The target is the acid stress chaperone HdeA from Bradyrhizobium. The site is a largely nonpolar surface formed by the first helix of the chain, the stretch that follows it, and a helical segment further along the sequence.

Target sequence: MKLKTMLAAALCSIAAAANAAPRGTSIADAAQLHQEYTDVVIASEQCPGVTLDFKKWDGEVRKLGGPGVLKAFDVSEQGGAWRDKRYDEFKANPAKQCADAFETYGPKGMGLLQRK

Starting design, a 93-residue minibinder: SKSFSEEQLEEVYNLLLVLLYLVLQDIIKKKKEKGEALDIEKDIKEAKKEIIKDLKEVLEEMGYSEKDFEYLKKKIKSEEFKEIAEEYYKELQ

The binder's first helix lies across target Leu3, Leu7, Leu11 and Ile14 and reaches over to Ile27, Val69 and Phe73. Its second helix runs beside the target from Leu3 to Cys12. All structures and binding calls here come from prediction, with nothing measured. Each candidate is made from, and compared with, the best design so far, called the template.

The Leu15Arg variant is predicted to bind the target worse. In the template, Leu15 projects from the first helix onto target Ala10, Leu11 and Ile14. The candidate cannot be placed on the target with confidence, but a long, charged side chain probably suits this nonpolar patch poorly.

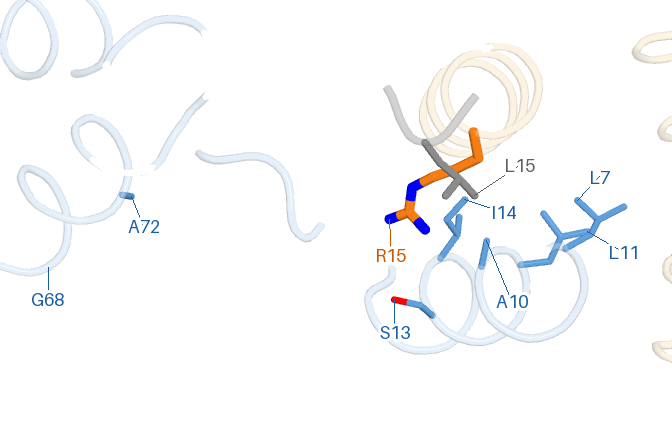
Leu15Arg near target Ala10, Leu11 and Ile14, with the old side chain gray, the new one orange and target residues blue. These views use one predicted model apiece and draw its polar contacts as dashes; the discussion ignores those that don't recur across predictions.

By the model's reckoning, the Val18Lys variant is a weaker binder than the template. Val18, one turn further along, sits against target Ile27, Val69 and Phe73. No reliable complex emerges with lysine, plausibly because its charge would have to shed water among hydrophobic neighbors.

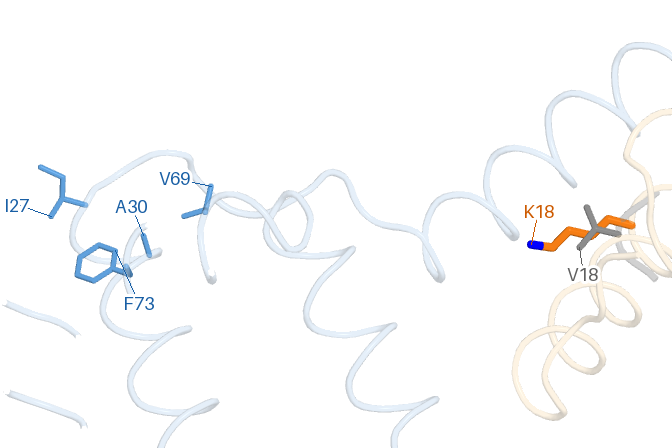
Val18Lys with target Ile27, Ala30, Val69 and Phe73.

Once Val58Phe is introduced, the binder is expected to hold the target more loosely. Val58, on the second helix, nestles among target Lys4, Leu7, Ala8 and Leu11. Where the ring would go is uncertain. Since both side chains are nonpolar, size or shape is the likely difficulty.

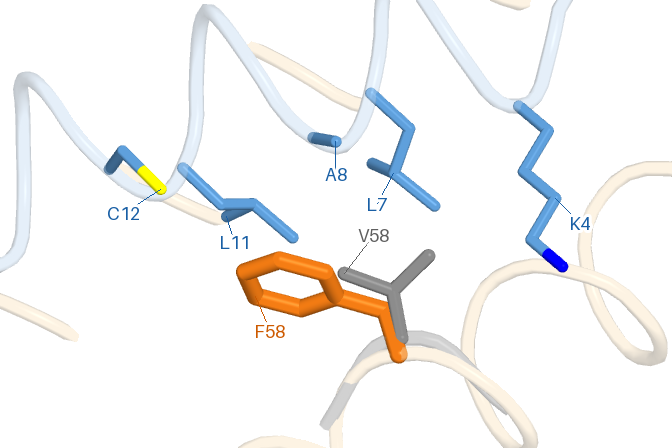
Val58Phe beside target Lys4, Leu7, Ala8 and Leu11.

Should the binder carry Glu7Met/Leu15Ala/Tyr88Asn, its predicted affinity falls sharply. In the template, Glu7 only grazes target Ala20 and Pro22, Leu15 covers the patch around target Leu11, and Tyr88 reaches from the fourth helix to target Ile27. The candidate has no dependable placement. Shrinking two packing side chains could explain the loss, though no mutation is isolated.

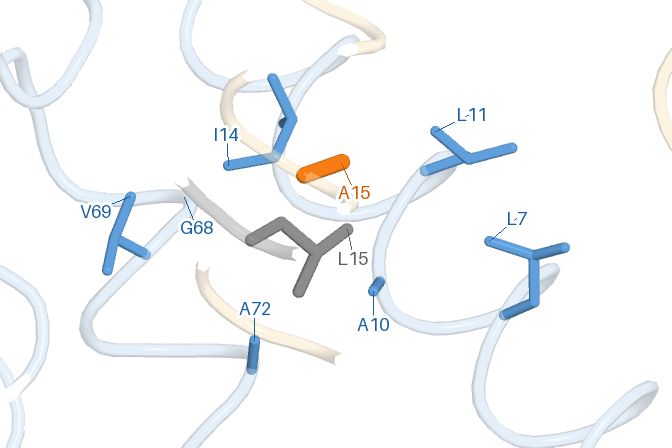
Leu15Ala with target Ala10, Leu11 and Ile14.

Given Leu22Glu, the model expects diminished binding. Leu22, on the first helix, makes only glancing contact with target Met6, Ser76 and Gln78, and the glutamate's position is unresolved. Such light contacts explain little, although a charge may be unwelcome beside the methionine.

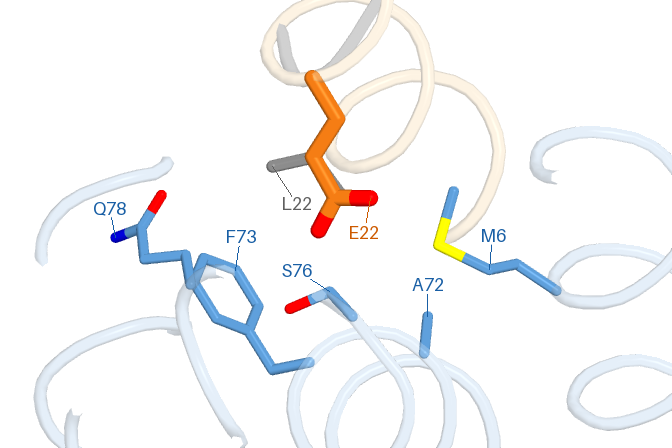
Leu22Glu laid onto the template's pose, near target Met6, Phe73, Ser76 and Gln78.

Summary for Glu7Asp/Glu11Gln/Leu22His: a predicted setback. Binder Glu7 and Leu22 are peripheral, whereas Glu11 rests on target Ile14, Pro22 and Pro67 and hydrogen bonds to the backbone of Gly68. A neutral amide might weaken that bond, but with three mutations and no trustworthy complex, the cause stays open.

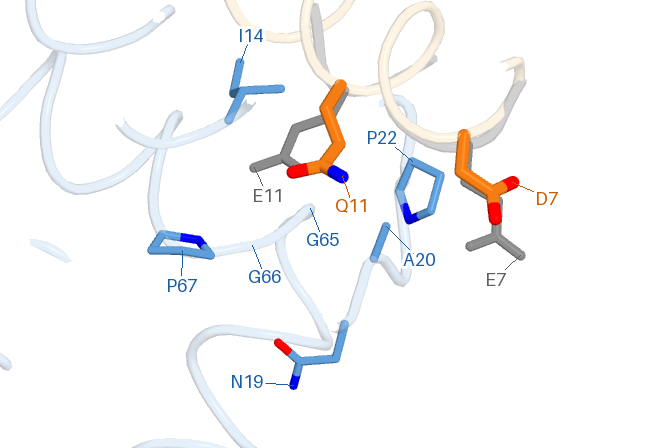
Glu11Gln and Glu7Asp with target Ile14, Ala20, Pro22 and Pro67.

The Phe4Met/Glu10Ile/Asn14Tyr variant is computed to bind worse. Phe4, in a binder loop, brushes target Leu11 and Ile14, and Glu10 skims target Pro22. Binder Asn14 is more engaged, touching target Gly24 and hydrogen bonding to the backbone of Arg23. Replacing its amide may cost that bond, though the candidate's geometry is too uncertain to tell.

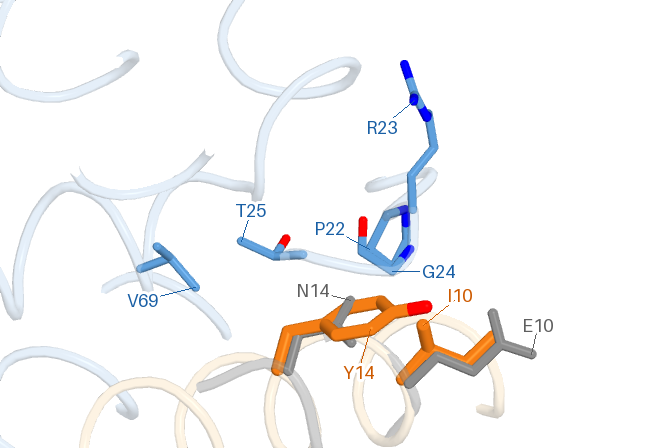
Asn14Tyr and Glu10Ile laid onto the template's pose, beside target Pro22, Arg23, Gly24 and Thr25.

The model rates the Glu11Phe variant a weaker binder than the template. It finds no convincing arrangement for the pair. A phenyl ring could in principle lie against target Ile14, Pro22 and Pro67, but it cannot reproduce the glutamate's hydrogen bond to target Gly68, which suggests that this polar contact matters.

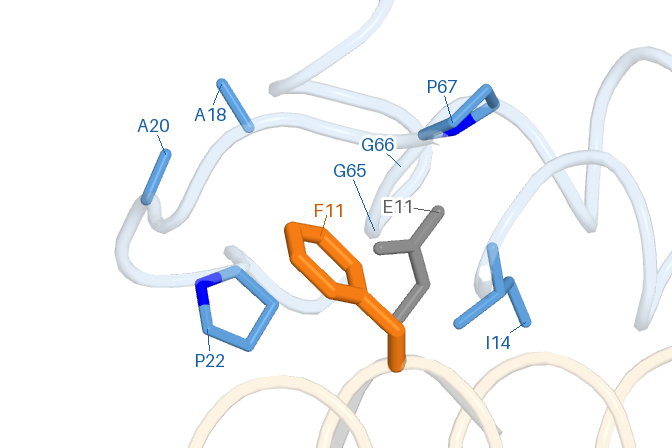
Glu11Phe among target Ile14, Pro22, Gly66 and Pro67.

With Val58Trp in place, the modelled binder holds the target more loosely. Valine's fit against target Leu7, Ala8 and their neighbors gives way to an ill-defined complex. As with phenylalanine, the space between the helices appears too tight for an aromatic ring. The starting design remains the template.

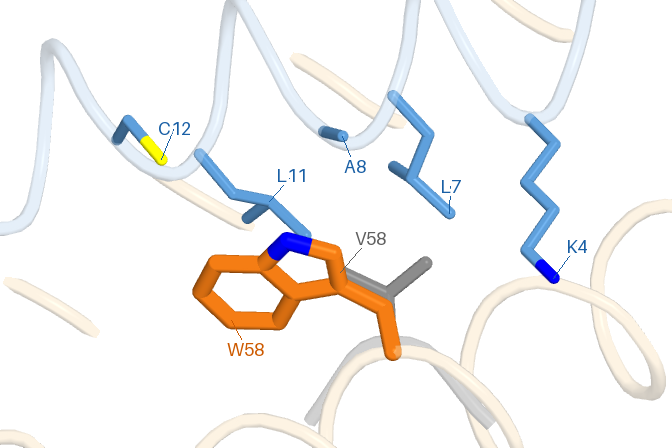
Val58Trp beside target Leu7, Ala8, Leu11 and Cys12.

Should the binder carry Glu57Ile, its predicted affinity rises greatly. Glu57, on the second helix, forms a salt bridge with target Lys4, and isoleucine instead packs against that lysine. Neighboring binder Val58 loses touch with target Lys4 and Leu11. Covering the lysine's hydrocarbon stem may be worth more than a charge pair competing with water, though the contacts hardly explain so large a gain. This candidate becomes the template.

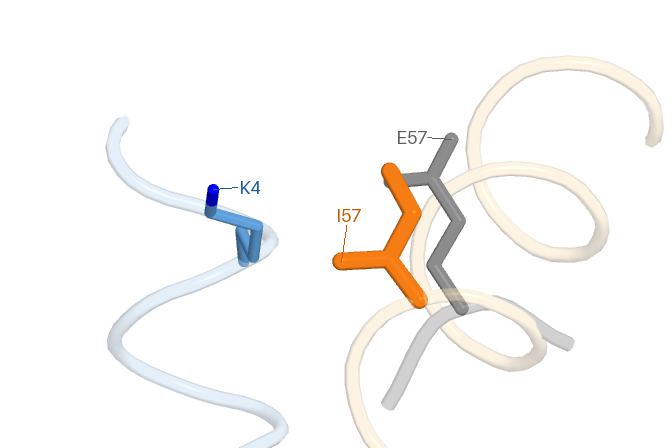
Glu57Ile next to target Lys4.

Given Leu15Val/Leu22Phe/Leu92Trp, the model expects improved binding. Val15 keeps target Ala10 but exchanges Leu11 and Ile14 for Gly68 and Val69. Phe22 settles against target Met6, Phe73, Ser76 and Gln78, apparently filling space that leucine only skirts. Binder position 92, on the fourth helix, has no lasting target contact before or after.

Elsewhere, binder Glu11, Asn14 and Val58 pick up target Ala20, Thr25 and Lys4, respectively, and binder Asp26 no longer sits near the like charge of target Glu77. The first helix may be seated better, but no single mutation can take the credit. All three join Ile57 in the template.

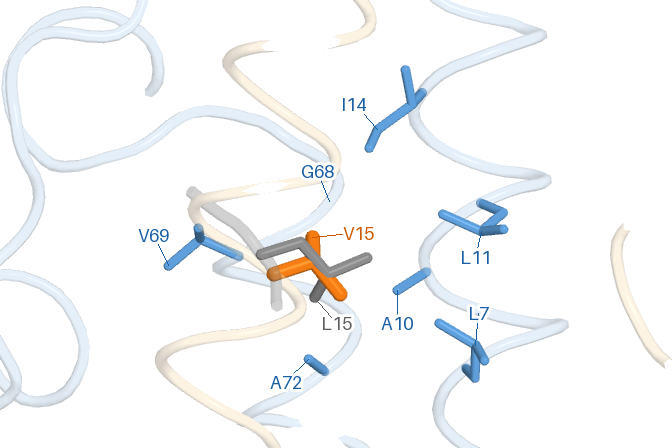
Leu15Val with target Ala10, Leu11, Ile14, Gly68 and Val69.

Summary for Asn14Tyr, now on its own: a computed setback. Asn14 touches target Thr25 in this template. Tyrosine keeps that contact and adds target Gly24, while binder Glu11 loses target Ala20. The larger ring may disturb how the target loop meets the first helix, so the added contact brings no net benefit.

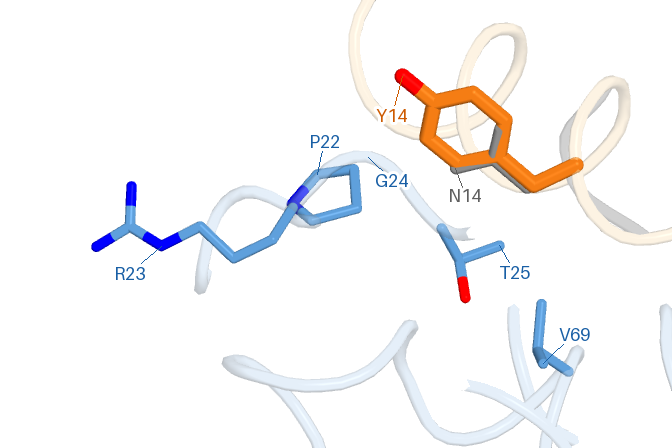
Asn14Tyr beside target Arg23, Gly24 and Thr25.

The Val12Thr/Val15Leu/Asp26Glu variant is predicted to bind far worse. Along the first helix, Thr12 keeps target Leu11 but loses Ile14, Leu15 leaves target Gly68 and Val69 for Leu11 and Ile14, and Glu26 adds a backbone hydrogen bond to the existing contact with target Met1. Contacts with the target loop from Ala20 to Pro22 rearrange, and binder Val58 lets go of target Lys4. A polar group at position 12 or extra bulk at 15 could outweigh the new bonds, but their effects cannot be separated.

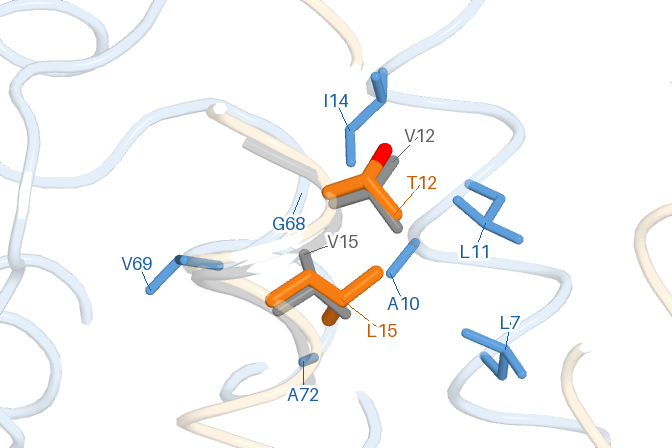
Val15Leu and Val12Thr with target Ala10, Leu11, Ile14 and Val69.

By the model's reckoning, the Glu10Leu/Val15Leu/Phe22Tyr variant is a much weaker binder than the template. Glu10 scarcely reaches target Pro22, whereas Val15 and Phe22 lie against both the target's first helix and its later helical segment. Enlarging one and adding a hydroxyl to the other may spoil that fit, although there is no credible complex to check this against.

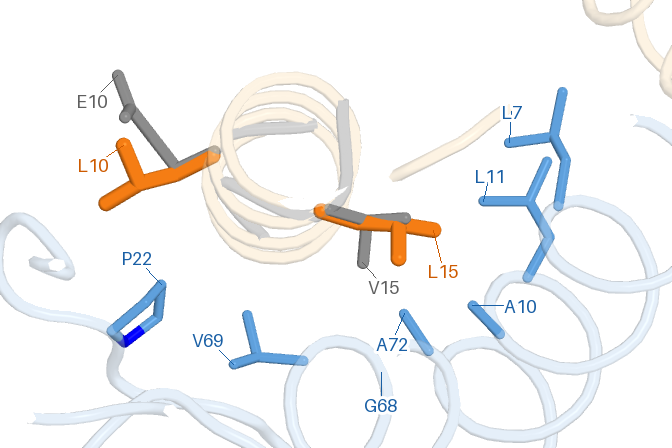
Val15Leu and Glu10Leu laid onto the template's pose, near target Ala10, Pro22, Gly68 and Val69.

Once Val15Asn/Tyr21Phe/Asp54Met is introduced, the binder is expected to hold the target far more loosely. Val15 normally faces target Ala10, Gly68 and Val69, and Tyr21 leans on target Ile27. Asp54, on the second helix, touches target Leu3 and Lys4 and hydrogen bonds to the latter's backbone. The new contacts are unknown, so burying an amide at position 15 and losing the bond at 54 are only possible causes.

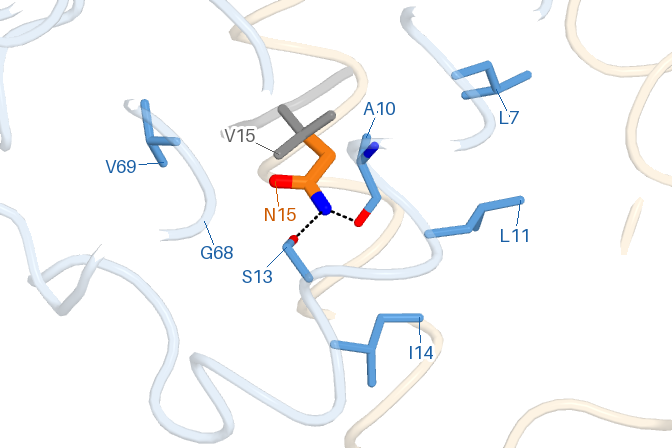
Val15Asn among target Ala10, Leu11, Gly68 and Val69.

Should the binder carry Val15Gly, its predicted affinity drops steeply. Glycine gives up the packing against target Ala10, Gly68 and Val69, leaving only faint contact with Val69 and Ala72. Binder Val18 gains target Ala72 and Phe73, and binder Leu19 also gains Ala72, without making up the loss. An unfilled space and glycine's low helix propensity are both plausible reasons. The template is unchanged.

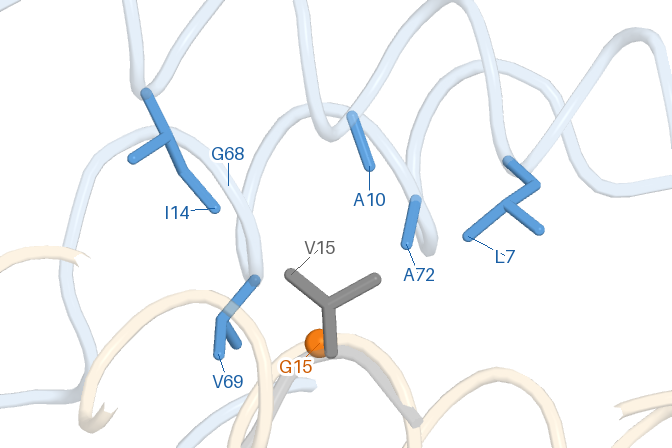
Val15Gly with target Ala10, Gly68, Val69 and Ala72.

The best design overall carries Leu15Val/Leu22Phe/Glu57Ile/Leu92Trp. Its interface is modelled with confidence, and it is predicted to bind far better than the starting design.

Final sequence: SKSFSEEQLEEVYNVLLVLLYFVLQDIIKKKKEKGEALDIEKDIKEAKKEIIKDLKIVLEEMGYSEKDFEYLKKKIKSEEFKEIAEEYYKEWQ

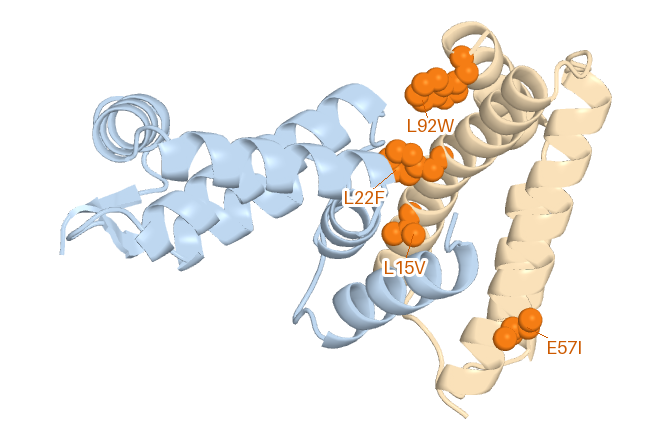
The whole final complex, with the target pale blue, the binder pale orange and side chains that differ from the start as orange spheres.

Against this target, the predictions favor a binder whose first helix presents a closely fitted hydrophobic face, built from Val12, Val15, Val18, Leu19, Phe22 and Val23, with Tyr21 and Tyr88 covering target Ile27. A compact nonpolar side chain at binder position 15 and phenylalanine at 22 fare best, though their benefit is seen only together and alongside Trp92. Toward the target's loops, the predictions favor keeping binder Glu11, with its backbone hydrogen bond, and the small, polar Asn14. On the second helix they favor isoleucine over glutamate at 57, the clearest single gain, along with valine at 58, while Asp54 retains its bond to the target backbone. The binder changes they argue against are arginine or glycine at 15, lysine at 18, glutamate at 22, and aromatic rings at 11, 14 and 58.